Our target was a GDSL-like lipase/acylhydrolase from Lactobacillales, possibly a single domain of the full protein, and our binder was a nanobody.

The target sequence: MKIDHTLEKPIHTSYTLHLIDETRRPFILICPGGGYTHLAYEKEGLAIQMWLNEAGYHTGILAYQVQHIHYKTFLSDIEKIMSELRTHPVLDQIFVLGFSAGAHVAGLIGSKISPRPDGLLLAYPVVSFVEPFSHRGSWQNLLGETASFELRSQFSLEKIVDTKTPPCFIWHTITDQAVPVENSLCLLTALKAKQVPVECHLFPEGRHGLGILPEVPHLLQWQGLAENWLKERQSQNERY

The starting nanobody: EVQLVESGGGLVQAGGSLRLSCVASGIDARKYDLAWYRQPPGNERDWVATIFSGIPDYADSVKGRFTVSRDNAKNTLYLQMNSLEPEDTATYYCWDYAFDIWGQGTLVTVSS

The site was made mostly of loops, including the target's stretches around His38, Ala178 and Arg207. At the outset, the nanobody's Asp33 formed a salt bridge with target Arg207, its Phe52 lay against Lys43 and Leu213, and its Tyr97 reached Ser100 and His208. Numbering runs sequentially along each chain and follows no antibody scheme.

Every structure and binding effect here came from prediction, and none is an experimental result. Each mutant was built on the best design so far, the reference, and compared with it.

We began in CDR2, with valine in place of Thr50, which was expected to hurt. The threonine had only grazed target His38, and the mutant could not be placed with confidence, so the contacts offered no explanation.

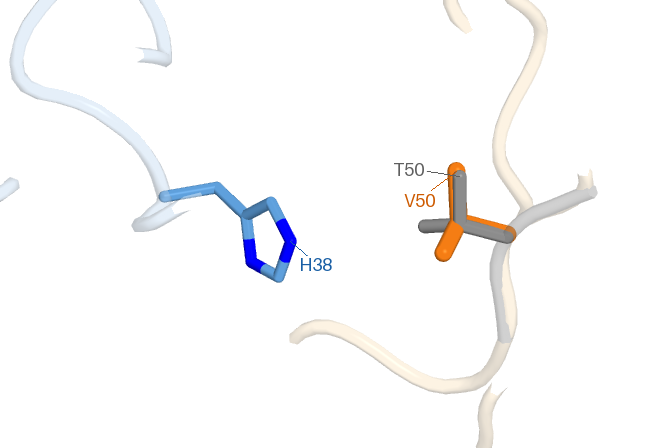
Valine in place of Thr50 near target His38, laid onto the earlier pose, with the old side chain gray, the new one orange and target residues blue. Only one of the repeated predictions is pictured each time, with dashes for its possible hydrogen bonds; the text follows the consensus of the predictions, so the two can differ.

Next, valine in place of Thr50 came with isoleucine in place of Pro56 and, in CDR3, tryptophan in place of Tyr97 and proline in place of Ala98. Predicted binding was about unchanged. Val50 settled against target His38 and Pro98 against Ala178, while Trp97 kept His208 but lost the tyrosine's hydrogen bond to Ser100. Gains and losses may have cancelled, and the reference stayed.

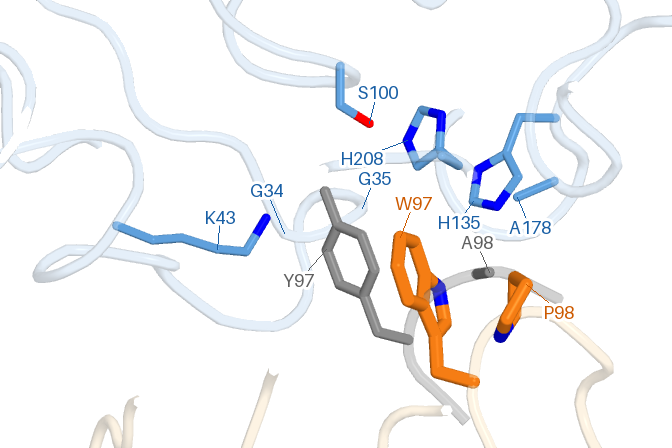
Tryptophan in place of Tyr97 and proline in place of Ala98, with target Ser100, Ala178 and His208.

Glutamine in place of Arg30 in CDR1, methionine in place of Phe52 and arginine in place of Tyr97 made a poorer predicted binder. No reliable pose emerged. Removing both aromatic rings may have been costly, but no single substitution could be blamed.

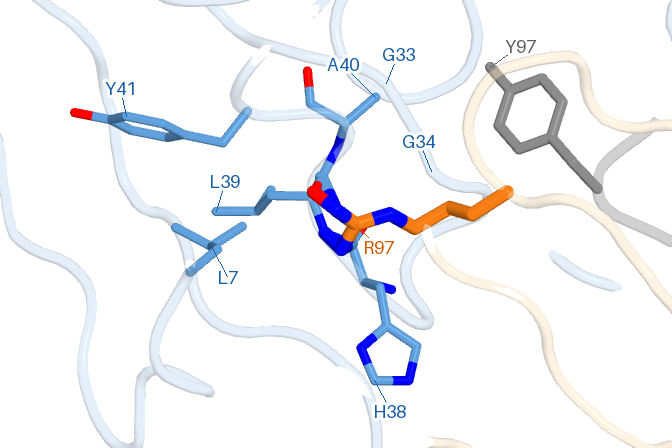
Arginine in place of Tyr97, with target Gly34, His38 and Tyr41.

Glutamine in place of Lys31, in CDR1, was expected to help. The lysine had scarcely reached target Arg207, whereas the glutamine rested against it, plausibly because like charges no longer repelled. The pose shifted: the binder's Tyr37 met His38, its Trp95 met Gly34 and Thr37, and its Tyr97 let go of Ser100. This became the reference.

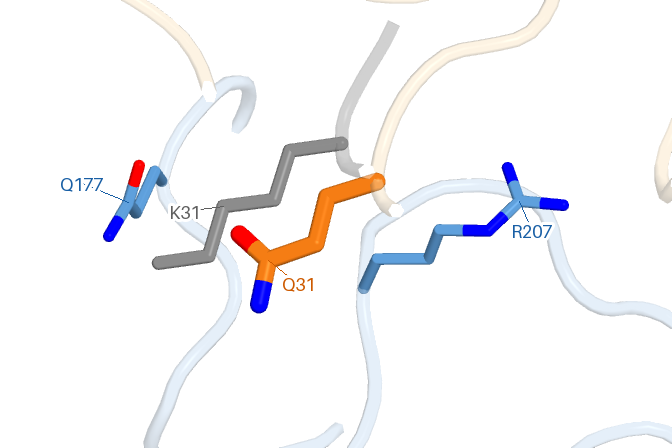
Glutamine in place of Lys31, with target Gln177 and Arg207.

Then came glutamate in place of Asp33 in CDR1, with threonine in place of Ser53 in CDR2, a poorer predicted binder. The aspartate had paired with target Lys43 and Arg207, but the glutamate held only Arg207. The threonine lost the serine's hydrogen bonds to Arg207 and Glu215. Either loss could have mattered.

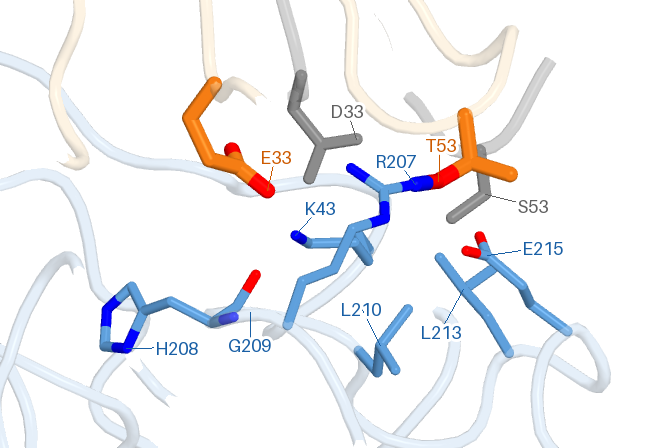
Glutamate in place of Asp33 and threonine in place of Ser53, with target Lys43, Arg207 and Glu215.

With glutamate in place of Arg30 and, in CDR3, asparagine in place of Asp100, we had a better predicted binder. Glu30 made no lasting contact, but a positive charge had gone from beside target Arg207, to which the backbone of Gln31 now bonded. Asn100 kept a hydrogen bond to target Thr37, traded one to Asn141 for the backbone of Gly35, and lay against His135 and Gly137. Both substitutions were carried forward.

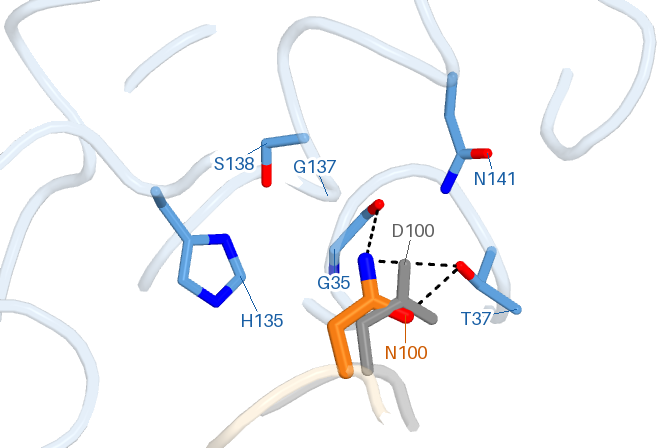
Asparagine in place of Asp100, with target Gly35, Thr37, His135 and Asn141.

Glutamate in place of Asp57, in CDR2, was expected to hurt badly. The longer side chain bonded to the backbone of target Glu42 but remained near its negative charge. Elsewhere, the binder's Trp95 left Gly34 and its Tyr97 left Ala40 and Lys43, so the cost may have fallen on CDR3.

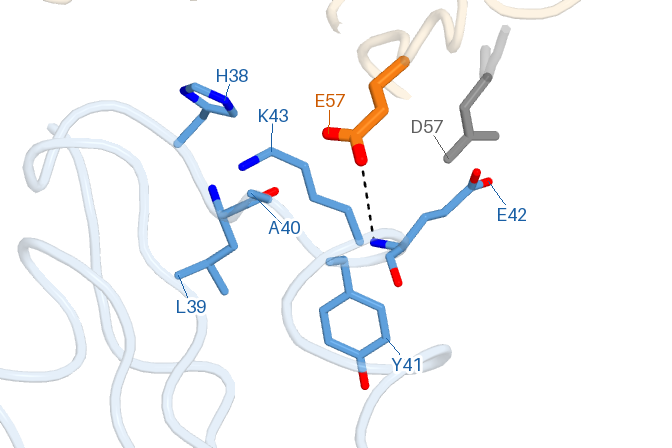
Glutamate in place of Asp57, with target Tyr41, Glu42 and Lys43.

Tyrosine in place of Phe52, together with phenylalanine in place of Tyr97, gave a far poorer predicted binder. The pose moved, and Tyr52 lacked the phenylalanine's contact with target His38. Phe97, with no hydroxyl to bond to target Glu44, lay among His135, Ala178, Val179 and His208. The binder's Asp33 lost its salt bridges, and Gln31 its bond to Arg207.

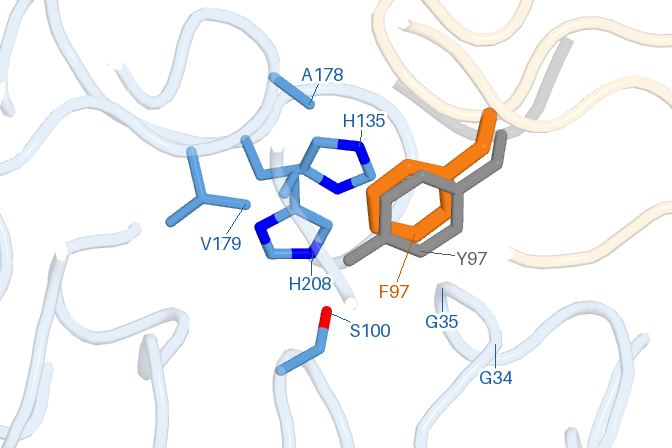
Phenylalanine in place of Tyr97, with the old binder laid onto the new pose, among target His135, Ala178, Val179 and His208.

We then saw phenylalanine in place of Tyr97 with a set of CDR2 substitutions: valine in place of Thr50, aspartate in place of Gly54 and alanine in place of Pro56. Together they were expected to help. The pose shifted, and Phe97 took the same niche as in the previous mutant, its backbone bonding to target His135, so that niche alone could not explain either outcome. Val50 lay on His38, while Asp54 and Ala56 made little or no contact. The binder's Glu30 gained a backbone bond to Arg207 and its Tyr32 a hydrogen bond to Gln177, although Asp33 parted from Arg207. The whole set entered the reference.

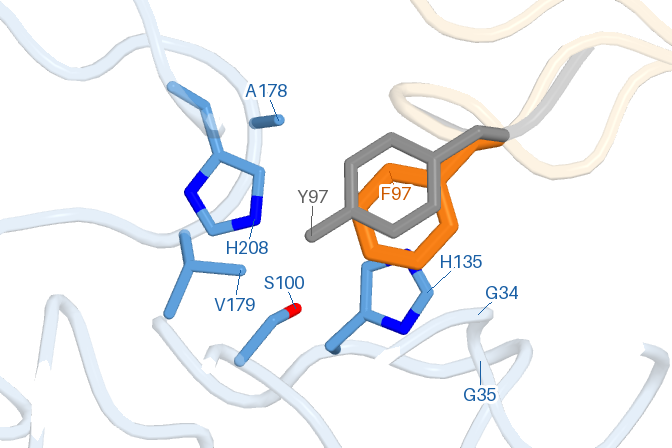
Phenylalanine in place of Tyr97, with the old binder laid onto the new pose, beside target Gly35, His135, Ala178 and His208.

Aspartate in place of Gln31 made no real difference to predicted binding. Packing against target Arg207 went, but the backbone hydrogen bond, which needs no particular side chain, survived. The extra negative charge brought no salt bridge, and glutamine stayed.

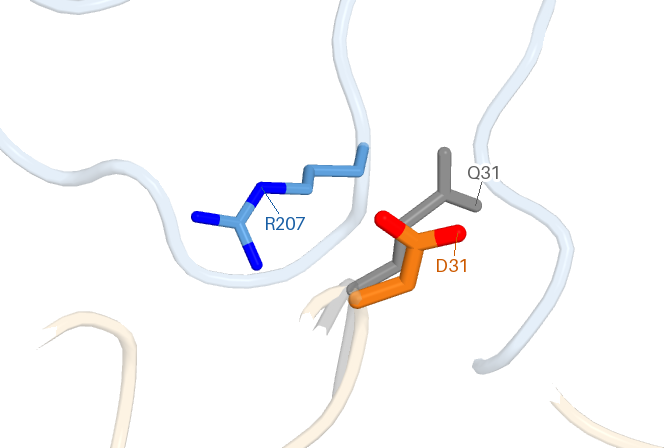
Aspartate in place of Gln31, with target Arg207.

Next door in CDR1, leucine in place of Tyr32 was expected to hurt. The tyrosine had bonded to target Gln177 and leaned on Ala178. The leucine held on to neither, and the neighbouring Gln31 came away from Arg207.

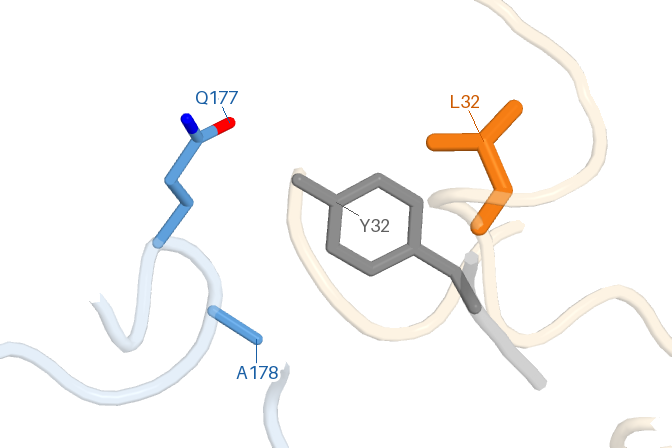
Leucine in place of Tyr32, with target Gln177 and Ala178.

A mutant with valine in place of Ala29 in CDR1 and serine in place of Trp95 in CDR3 was a much poorer predicted binder. Position 29 had no stable contact either way, and the tryptophan had merely brushed target Thr37 and His38. Yet the binder's Gln31 lost Arg207 and its Tyr37 lost a bond to Thr37, which suggested an indirect effect on the loops.

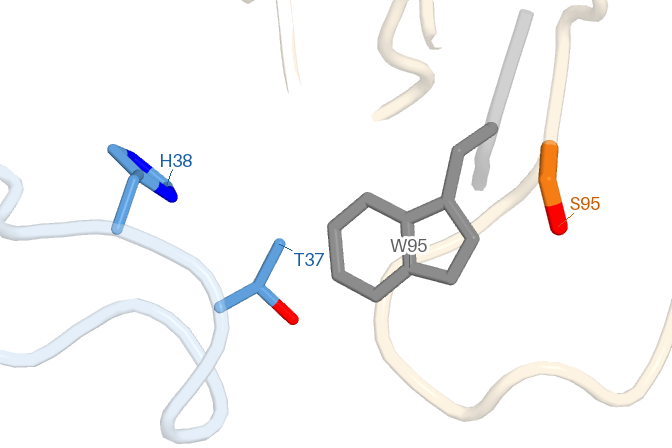
Serine in place of Trp95, with target Thr37 and His38.

Serine in place of Trp95 returned alongside glutamate in place of Asp33 and glutamate in place of Asp57, and this combination was expected to help. Glu33 hydrogen-bonded to target His38, while Ser95 made no steady contact. Glu57 kept the bonds that the aspartate now made to the backbone of Tyr41 and Glu42, added packing on Ala40, and was no longer close to Glu42's charge. Each substitution had appeared in a poorer predicted binder, so the pose and the accompanying changes probably mattered. This became the reference.

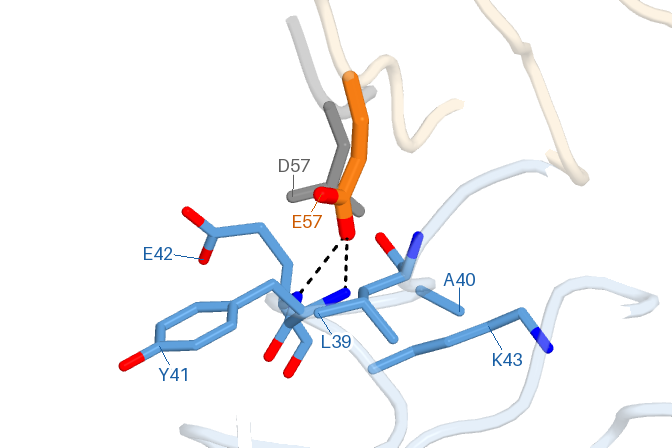
Glutamate in place of Asp57, with target Ala40, Tyr41 and Glu42.

Glutamine in place of Phe52, with tyrosine in place of Glu57, was expected to hurt severely. The phenylalanine had nestled among target Lys43, Arg207, His208, Gly209, Leu210 and Leu213, and the polar glutamine exchanged all that for a hydrogen bond to His38. Tyr57 gave up the backbone bonds to Tyr41 and Glu42. In the shifted pose, the binder's Glu30 and Gln31 also lost their bonds to Arg207.

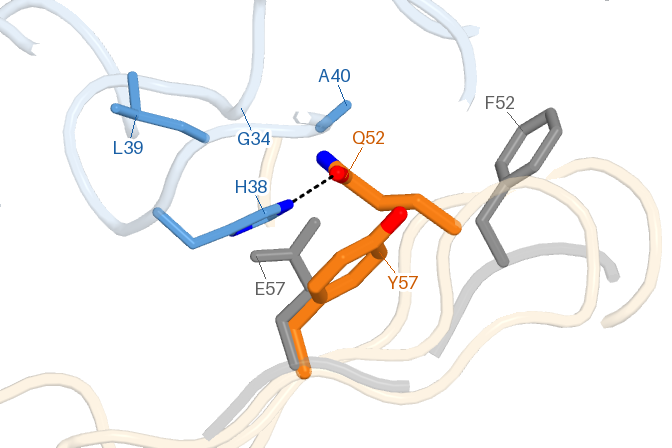
Glutamine in place of Phe52 and tyrosine in place of Glu57, with the old binder laid onto the new pose, near target His38 and Ala40.

Asparagine in place of Tyr32 produced a better predicted binder, and a new reference. The bond to target Gln177 disappeared, as did Gln31's backbone bond to Arg207, so the contacts did not explain the gain. Leucine had lost these too. Perhaps a small polar residue suited a position out of contact better than a greasy one.

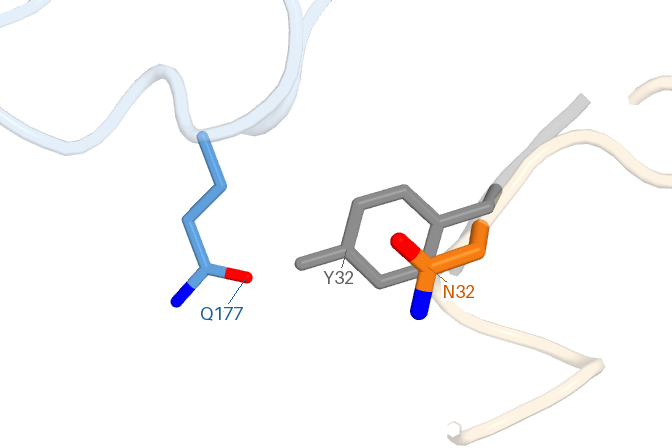
Asparagine in place of Tyr32, with target Gln177.

Tyrosine in place of Glu33 was expected to hurt a great deal. By now the glutamate only skimmed target His38, and the tyrosine only skimmed Lys43, though the binder's Asn100 lost a hydrogen bond to Gln140. Added bulk or the missing negative charge may have been responsible.

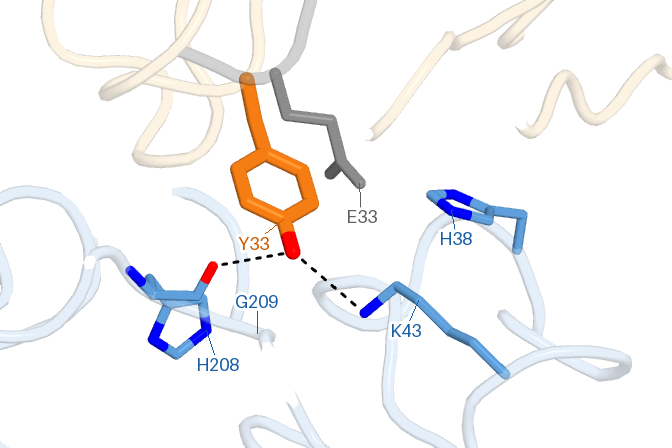
Tyrosine in place of Glu33, with target His38, Lys43 and His208.

With alanine in place of Glu57, the nanobody was a poorer predicted binder. A methyl group could neither reach target Ala40 and Tyr41 nor bond to the backbone of Tyr41 and Glu42, which probably accounted for the loss. The binder's Phe52 also slipped off His208.

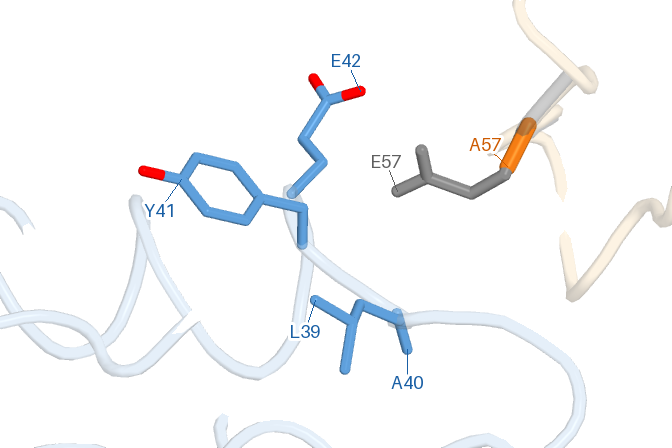
Alanine in place of Glu57, with target Ala40, Tyr41 and Glu42.

The best design overall was therefore the mutant that introduced Asn32, a far better predicted binder than the start, with a confidently modelled interface. It carried Glu30, Gln31, Asn32, Glu33, Val50, Asp54, Ala56, Glu57, Ser95, Phe97 and Asn100.

Its sequence: EVQLVESGGGLVQAGGSLRLSCVASGIDAEQNELAWYRQPPGNERDWVAVIFSDIAEYADSVKGRFTVSRDNAKNTLYLQMNSLEPEDTATYYCSDFAFNIWGQGTLVTVSS

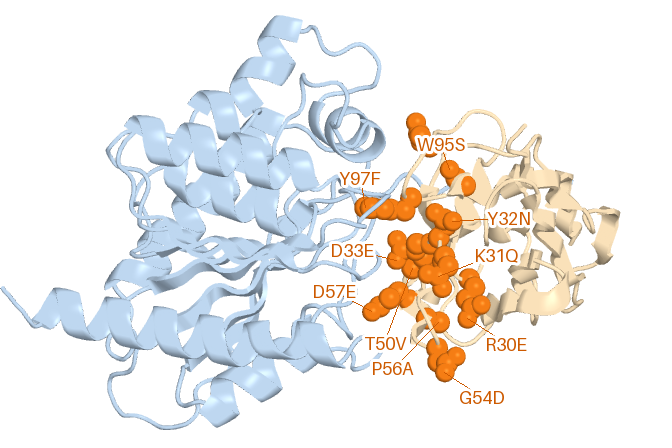
The final complex, with the target pale blue, the binder pale orange and side chains that differ from the start as orange spheres.

So what did this target want? The predictions favored a nonpolar ring at binder position 52, between target Lys43 and the loop from Arg207 to Leu213, and another at 97, among His135, Ala178 and His208. Every mutant that replaced Phe52 was a poorer predicted binder, though all carried other substitutions. In the final pose, the predictions also favored glutamate at 57, bonding to the backbone of target Tyr41 and Glu42.

Around these anchors, the binder's Val50 and framework Trp47 covered target His38, and its framework Glu44 and Asp46 bonded to His68. Small polar side chains supplied further hydrogen bonds, from the binder's Ser53 to Arg207 and from its Asn100 to Gln140.

In CDR1, the predictions leaned toward neutral or acidic residues at 30 and 31, near target Arg207, a small polar residue at 32 and an acid at 33. They argued against positive charge beside Arg207, leucine at 32, tyrosine at 33 and alanine at 57. They also warned against judging a substitution apart from its setting, since glutamate at 57 was expected to hurt in one pose and belonged to the best design in another.